# Side-chain swaps in a minibinder against UPF0235 protein CHN51_01795

The target was the UPF0235 protein CHN51_01795 from Sphingomonadales, or possibly one domain of it.

Target sequence: MARKTSFPPRSEMLSFIESGELTVKVTPNASDNSISLPGENGPAGILQIRVTATPENGKANAAVLKLLSKALGLPRTSLEIVRGGNARTKVISVPD

Starting minibinder, 81 residues: SKAQNAAYAAAAKKMLERLKKKAKKQGNKSYEKNFAYIMKLIDKDLKKAAKMAKKMMKIDPKNADALEDVLDDIEFVLENQ

Predicted complex (target, then binder):
């Protein structure tokens, strides 16, 4: 079974980084772990992230950063949520 | 790739350096030495570095989240050698 539904092309995801920050909209308690681009009518400049993890105790946050690390090919220790830790829309610091 | 592995190893060492400096400020010489040792192991024996990071997560639960992130980066390099 293909696992392609997890990540859009890396170059497209990287284009969402602005001034070392990436904005994402997170759906916790999802049926899968995936990243998608916003649809035609979706919020411009905001990646969509689904994680199976619950929102409690920072579990969704940890899952989001782990998924982004894999998708972008960036070290996990280089990623940090800098805004929106308790919100669905989060801003993540990303190394240049 | 080799460049990617080097970046992950360097990022893991940078986080361990932060933890080492924090332990030094707190006067915890045992933790300071353990973090420095893991940094050395990253260059010499990645499997042992991962094992020691896991052990430190249990010993130093206040830094377990940061050490888990370090472990994730070490395990990436192990899997992509």
């Amino acid at each position: 079974m293909a696992r392609k539904t997890s990540f859009p092309p890396r170059s497209e995801m990287l284009s969402f980084i602005e001034s070392g920050e990436l904005t994402v909209k997170v759906t916790p308690n999802a049926s899968d772990n995936s990243i998608s681009l916003p649809g035609e009518n979706g919020p411009a400049g905001i990646l969509q992230i689904r994680v199976t993890a619950t929102p409690e105790n920072g579990k969704a946050n940890a899952a989001v950063l782990k998924l982004l690390s894999k998708a972008l090919g960036l070290p996990r220790t280089s990623l940090e949520i800098v805004r929106g830790g308790n919100a669905r829309t989060k801003v993540i610091s990303v190394p240049d | 790739s080799k460049a990617q592995n080097a970046a992950y190893a360097a990022a893991a060492k940078k986080m361990l350096e932060r933890l080492k400096k924090k332990a030094k400020k707190q006067g915890n010489k045992s933790y300071e030495k353990n973090f420095a040792y893991i940094m050395k192991l990253i260059d010499k024996d990645l499997k042992k570095a991962a094992k020691m990071a896991k052990k430190m997560m249990k010993i130093d639960p206040k830094n377990a989240d940061a050490l888990e992130d370090v472990l994730d980066d070490i395990e990436f390099v192990l899997e992509n050698q």

The site on the target comprised a helical stretch from Asn61 to Ser69, a loop carrying Gly73, Leu74 and Pro75, and the helical residues Arg76 and Thr77, with Gly58 and Pro95 nearby. The binder faced it with helices 1 and 4.

Each round applied one or more swaps to the running best, the top-ranked binder so far. All structures and binding effects here are computed estimates that experiments would have to confirm.

## Round 1: Ala11 and Asp72

The variant with glycine in place of Ala11 and glutamine in place of Asp72 was predicted to be a worse binder than the starting design. Ala11, on helix 1, had rested against the target's Pro75, and Asp72, on helix 4, had formed a salt bridge with its Lys66. The variant could not be placed reliably. Glycine may have loosened the helix, and glutamine removed a charge, but their effects could not be separated.

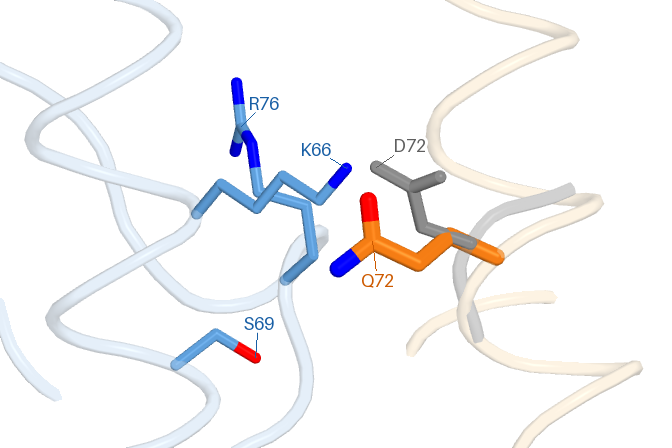
Glutamine (orange) in place of Asp72 (gray), with target residues Lys66, Ser69 and Arg76 in blue. Only one of the repeated predictions is pictured each time, with dashes for its possible hydrogen bonds; a bond that most other predictions lack is treated as absent in the text.

## Round 2: Ala11

With serine in place of Ala11, the binder was expected to bind far less strongly. Besides touching the target's Pro75, alanine had hydrogen-bonded through its backbone to Thr77. No dependable complex emerged, but such a close approach plausibly left little room for an added hydroxyl.

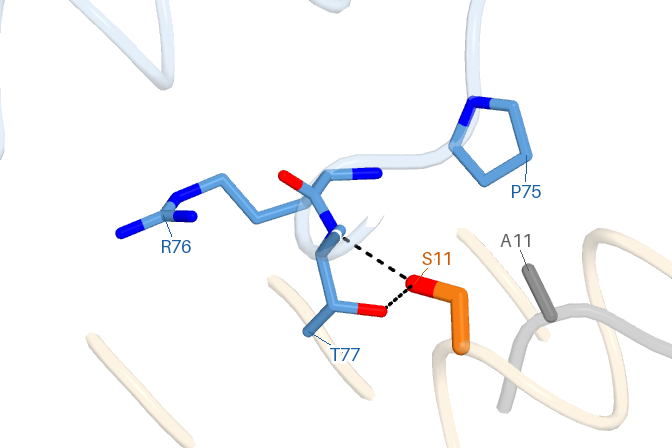
Serine in place of Ala11, beside the target's Pro75, Arg76 and Thr77.

## Round 3: Ala12 and Asp69

The computed effect of threonine in place of Ala12 and tryptophan in place of Asp69 was a reduction in binding. Ala12 had only grazed the target's Thr77, whereas Asp69 had formed a salt bridge with its Arg76. The new arrangement was uncertain, leaving lost charge, added bulk and threonine's poor fit in helices as possible causes.

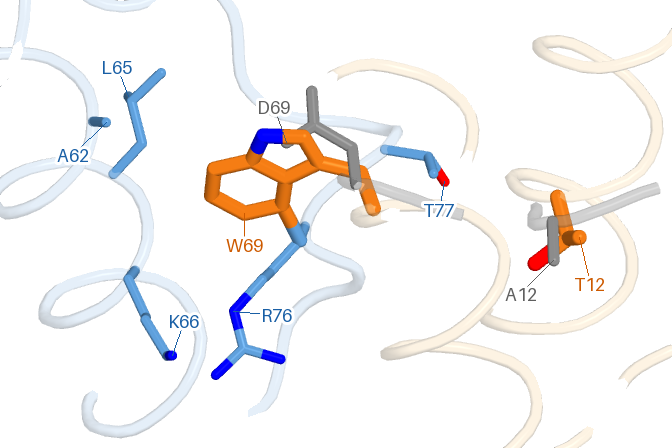
Tryptophan in place of Asp69 and threonine in place of Ala12, with the target's Leu65, Lys66, Arg76 and Thr77.

## Round 4: Tyr8

Phenylalanine in place of Tyr8 left predicted engagement of the target about unchanged, and the starting design stayed. The ring still lay against the target's Gly73, Leu74 and Pro75. Its hydrogen bond to the Leu74 backbone disappeared, as did the one from the binder's Gln4 to Gly73, suggesting that ring packing mattered more than either bond.

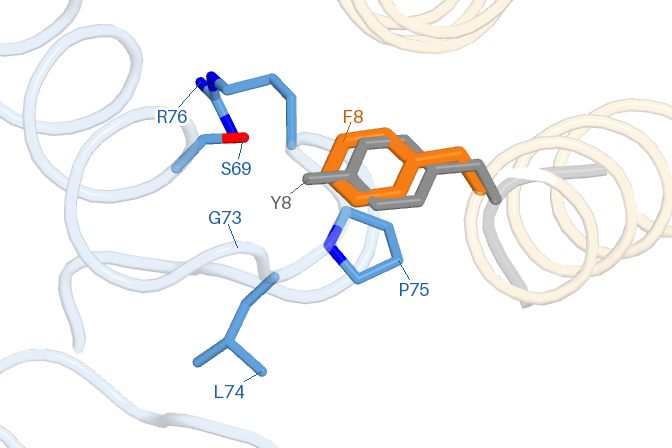
Phenylalanine in place of Tyr8, beside the target's Gly73, Leu74 and Pro75.

## Round 5: Ala7

The variant with tyrosine in place of Ala7 was modelled as a far better binder and became the running best. Alanine, on helix 1, had hardly reached the target's Pro75, while tyrosine settled against it. Aromatic faces pair well with proline rings, which probably explained the gain.

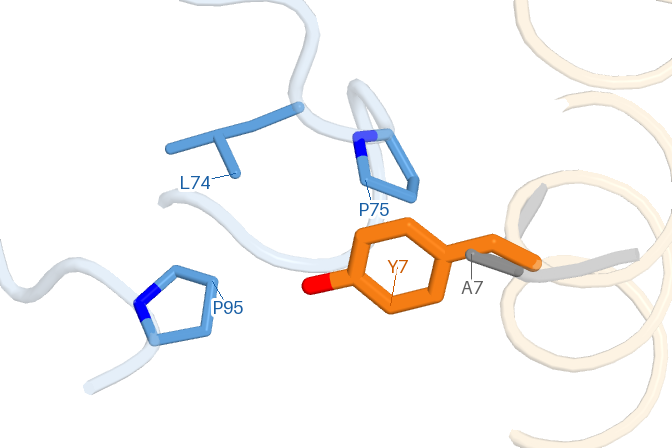
Tyrosine in place of Ala7, with the target's Leu74, Pro75 and Pro95.

## Round 6: Tyr8

With valine in place of Tyr8, the binder was predicted to bind much less strongly. Tyrosine had covered the target's loop from Gly73 to Pro75, and the valine variant found no convincing position. Unlike phenylalanine, short, branched valine probably could not span that surface.

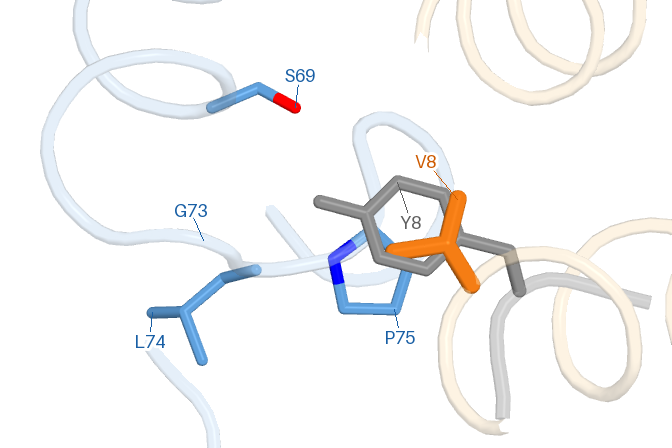
Valine in place of Tyr8, near the target's Ser69, Gly73, Leu74 and Pro75.

## Round 7: Asp65

The modelled effect of phenylalanine in place of Asp65 was a large reduction in binding. The aspartate, on helix 4, had made no lasting contact, and the new ring merely brushed the target's Asn57. These contacts did not explain so large a loss.

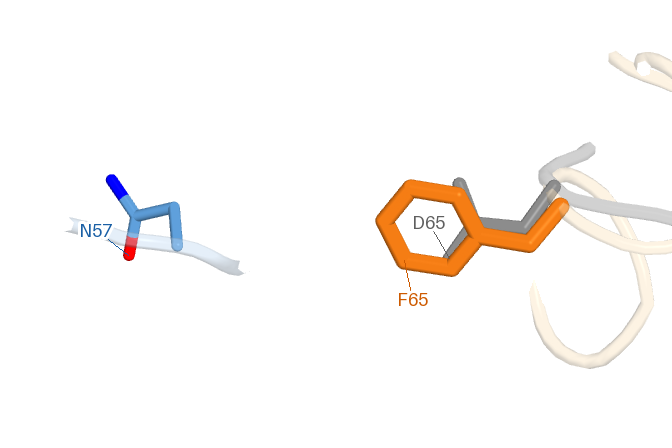
Phenylalanine in place of Asp65, with the target's Asn57.

## Round 8: Gln4, Tyr7 and Asp69

Arginines in place of Gln4 and Tyr7, together with alanine in place of Asp69, improved predicted engagement, and all three were carried forward. Arg4 lacked glutamine's hydrogen bond to the target's Gly73, while Arg7 kept the contact with Pro75. Ala69 still lay against the target's Arg76 and Thr77, without the salt bridge, and the binder's Asp72 gained packing against Lys66. No single swap could be credited, though the lost polar bonds appeared dispensable in this combination.

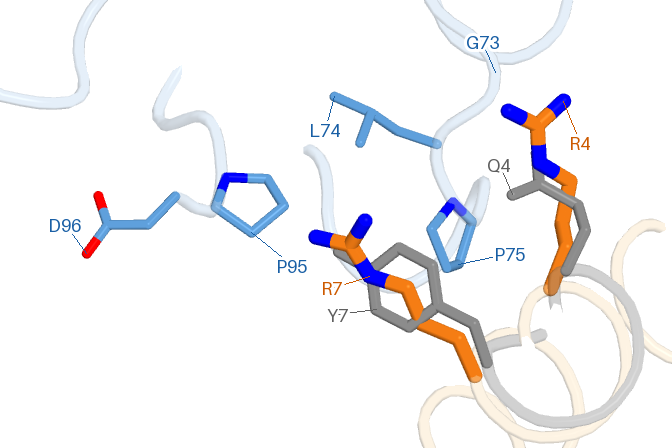
Arginines in place of Tyr7 and Gln4, with the target's Gly73, Pro75, Pro95 and Asp96.

## Round 9: Arg7 and Tyr8

The variant with alanine in place of Arg7 and arginine in place of Tyr8 was predicted to be a far worse binder than the running best. Ala7 scarcely touched the target's Pro75. Arg8 reached that proline and hydrogen-bonded to the target's Ser69, but gave up Gly73 and Leu74. Thinner coverage of the loop probably outweighed both this bond and a new contact between the binder's Val70 and the target's Thr77.

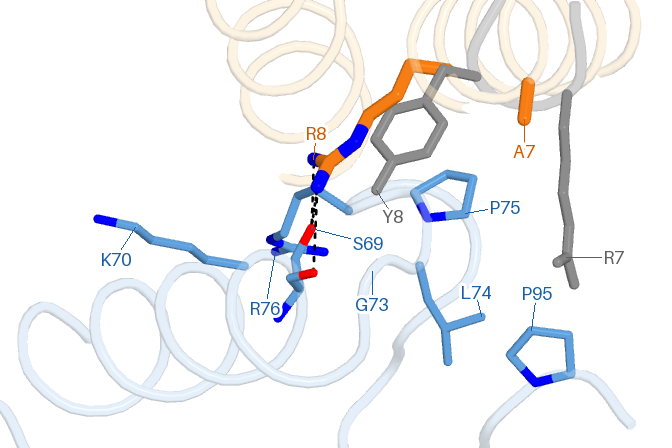
Arginine in place of Tyr8 and alanine in place of Arg7, near the target's Ser69, Gly73, Leu74 and Pro75.

## Round 10: Asp73

With tyrosine in place of Asp73, binding was expected to be far weaker. From helix 4, aspartate had nestled against the target's Pro75 and hydrogen-bonded to the backbone of Arg76 and Thr77 and to the Thr77 side chain. The variant had no trustworthy placement. A small carboxylate suits backbone amides at the start of a helix, a role that a bulky ring was unlikely to fill.

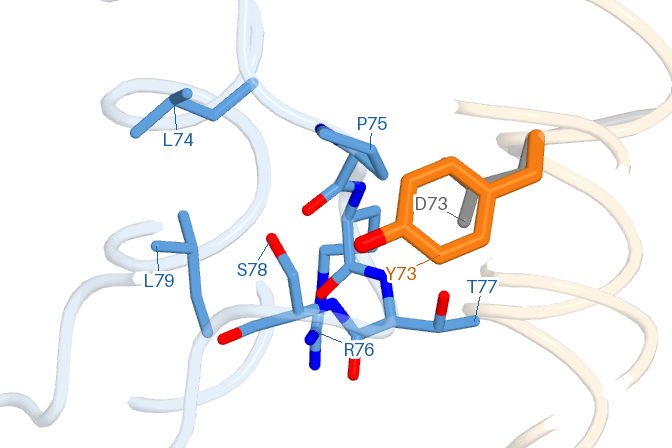
Tyrosine in place of Asp73, overlaid on the earlier design's pose beside the target's Pro75, Arg76 and Thr77.

## Round 11: Met15

The computed effect of isoleucine in place of Met15 was a large drop in binding. Both side chains reached from helix 1 to the target's Thr77, so the contacts alone offered no explanation. Flexible methionine may have fitted where isoleucine, which branches near the backbone, was too rigid.

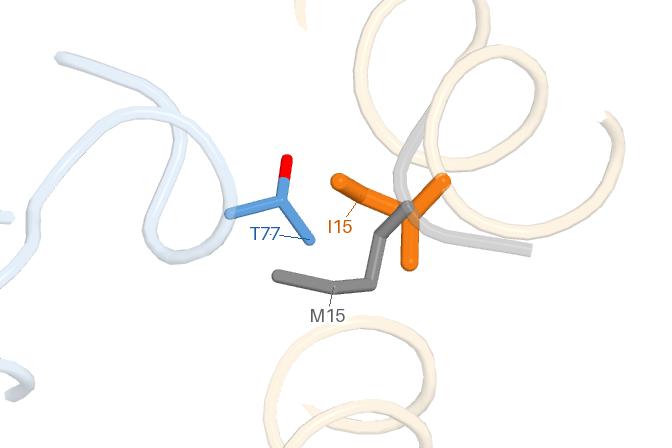
Isoleucine in place of Met15, beside the target's Thr77.

## Round 12: Lys14, Met15 and Asp73

Alanines in place of Lys14 and Asp73, with glutamine in place of Met15, brought a large loss of predicted engagement. Lys14 had had no stable partner on the target, whereas Met15 and Asp73 had both met its Thr77. No reliable complex resulted. Removing the Asp73 carboxylate was a likely cause, although this round did not isolate it.

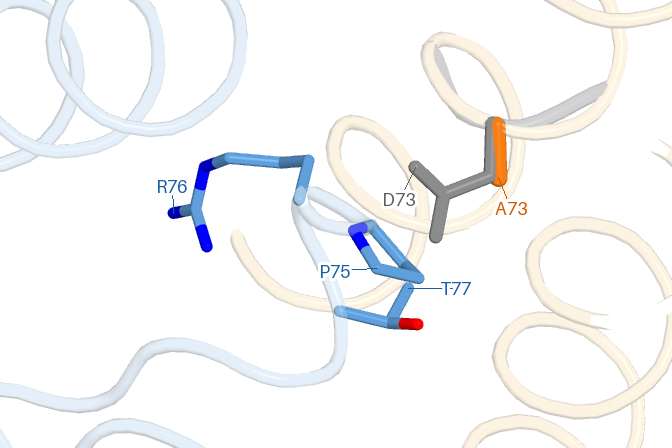
Alanine in place of Asp73, superimposed on the earlier design's pose with the target's Pro75, Arg76 and Thr77.

## Round 13: Arg7 and Asp65

The variant with tyrosine in place of Arg7 and phenylalanine in place of Asp65 was predicted to be a better binder and became the running best. Tyr7 maintained the contact with the target's Pro75. Phe65, unlike the aspartate, lay against the target's helix at Asn61, Ala62 and Leu65, plausibly burying more nonpolar surface.

Neither swap could take sole credit. However, this variant differed from that of round 7 only in having Arg4 and Ala69, which suggested that the fit of Phe65 depended on one or both.

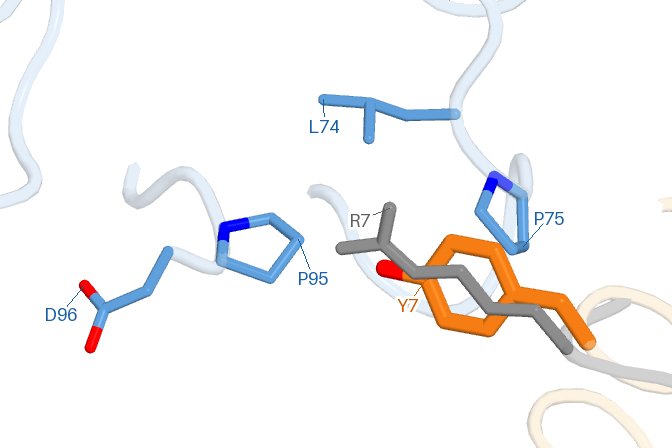
Tyrosine in place of Arg7, with the target's Leu74, Pro75, Pro95 and Asp96.

## Round 14: Tyr8, Ala69 and Val70

With histidine in place of Tyr8, tyrosine in place of Ala69 and serine in place of Val70, the binder was expected to bind far less strongly. Tyr8 had contacted the target's Leu74 and Pro75, Ala69 its Arg76 and Thr77, and Val70 its Thr77. The new geometry was unresolved. Histidine and serine may have weakened nonpolar packing, or tyrosine may have crowded the interface.

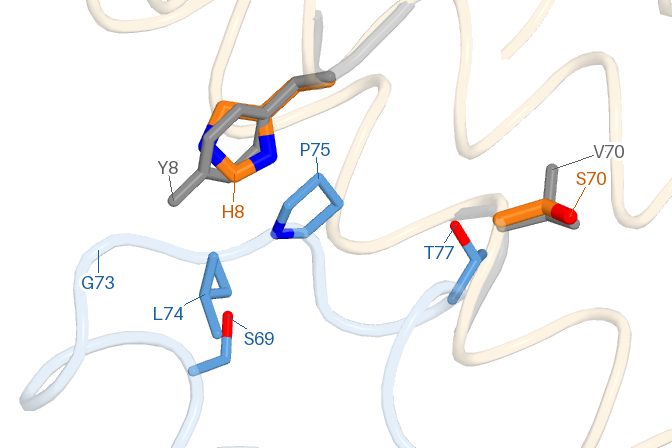
Histidine in place of Tyr8 and serine in place of Val70, overlaid on the earlier design's pose near the target's Leu74, Pro75 and Thr77.

## Round 15: Ala69

The predicted effect of serine in place of Ala69 was roughly neutral, so alanine stayed. Serine kept the packing and added a hydrogen bond to the target's Arg76, which also gained a salt bridge from the binder's Glu68. Meanwhile, the binder's Asp72 lost its bridge to the target's Lys66, so the changes may have cancelled.

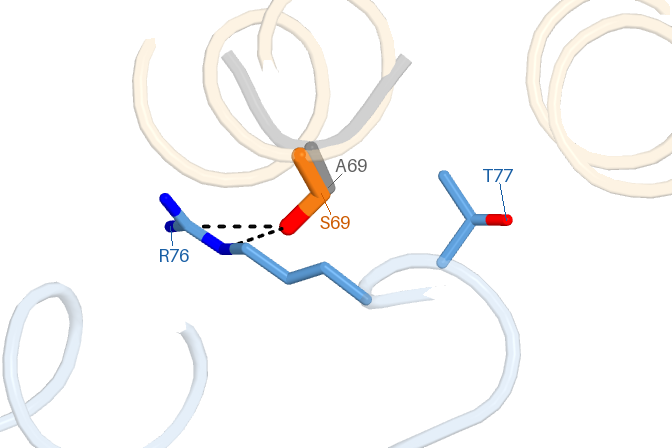
Serine in place of Ala69, beside the target's Arg76 and Thr77.

## Round 16: Ala11, Asp72 and Asp73

Serines in place of Ala11 and Asp72, with alanine in place of Asp73, produced a large loss of computed engagement. The original residues had together contacted the target's Lys66, Pro75, Arg76 and Thr77, and the variant could not be positioned with confidence. Ser11 alone had been very costly in round 2, so the missing carboxylates were not necessarily responsible.

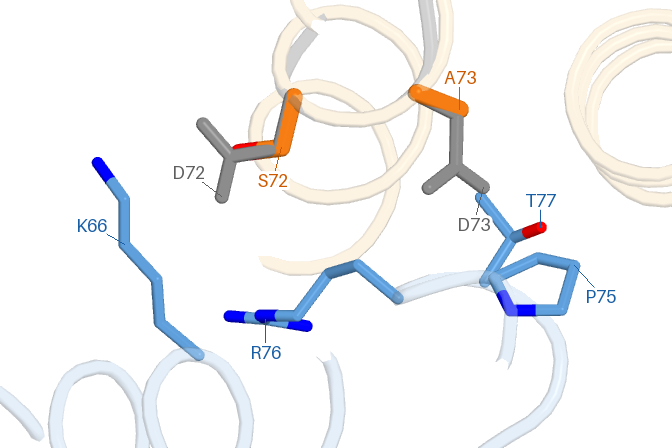
Alanine in place of Asp73 and serine in place of Asp72, set onto the earlier design's pose with the target's Lys66, Pro75, Arg76 and Thr77.

## Round 17: Tyr7

The variant with leucine in place of Tyr7 was predicted to be about as good a binder as the running best, and tyrosine stayed. Leucine also rested on the target's Pro75, suggesting that this position needed reach more than an aromatic ring.

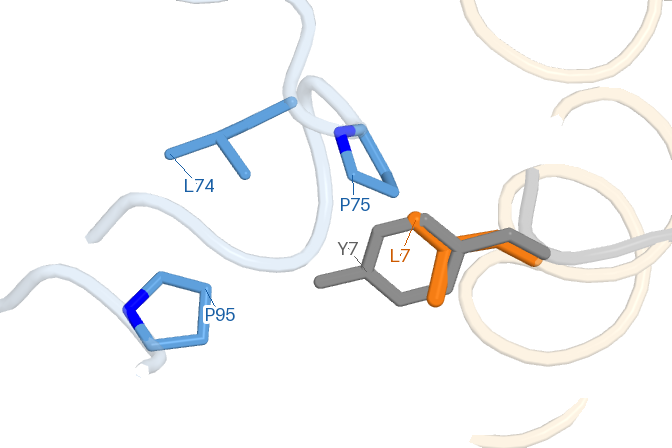
Leucine in place of Tyr7, with the target's Leu74, Pro75 and Pro95.

## The overall best design

The round 13 design ranked highest, with far better predicted binding than the start and a confidently modelled interface. It carried arginine in place of Gln4, tyrosine in place of Ala7, phenylalanine in place of Asp65 and alanine in place of Asp69.

Final sequence: SKARNAYYAAAAKKMLERLKKKAKKQGNKSYEKNFAYIMKLIDKDLKKAAKMAKKMMKIDPKNAFALEAVLDDIEFVLENQ

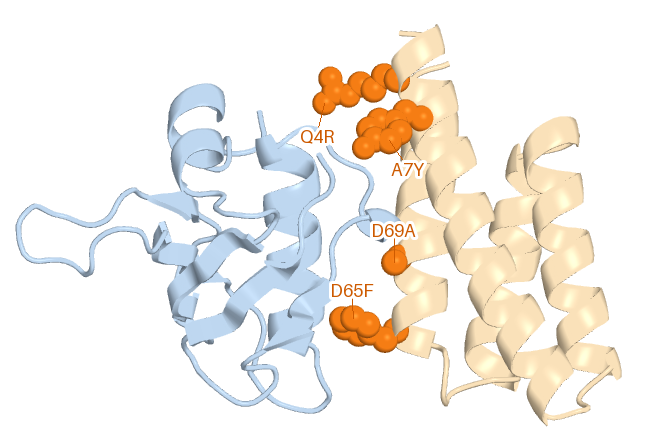
The whole final complex, with the target pale blue, the binder pale orange and the side chains that differ from the start as orange spheres.

## What this target wants from a binder

The predictions favored a close fit around the target's Leu74 to Thr77. On binder helix 1, that meant a side chain at position 7 long enough to reach Pro75, such as tyrosine or leucine, and tyrosine or phenylalanine at 8 to cover the loop. Small alanine was preferred at 11, and flexible methionine at 15.

On helix 4, they favored aspartate at 73 for hydrogen bonding to the target's Arg76 and Thr77, with alanine or serine at 69. The best design also kept Val70 against the target's Thr77 and Asp72 paired with its Lys66, though neither was tested alone. Phenylalanine at 65 reached the target's helix only when accompanied by Arg4 and Ala69.

The predictions argued against alanine at binder position 7, valine at 8, serine at 11, isoleucine at 15 and replacing Asp73. They also cautioned against assuming that an extra polar bond would help, or that a swap would behave alike in every background.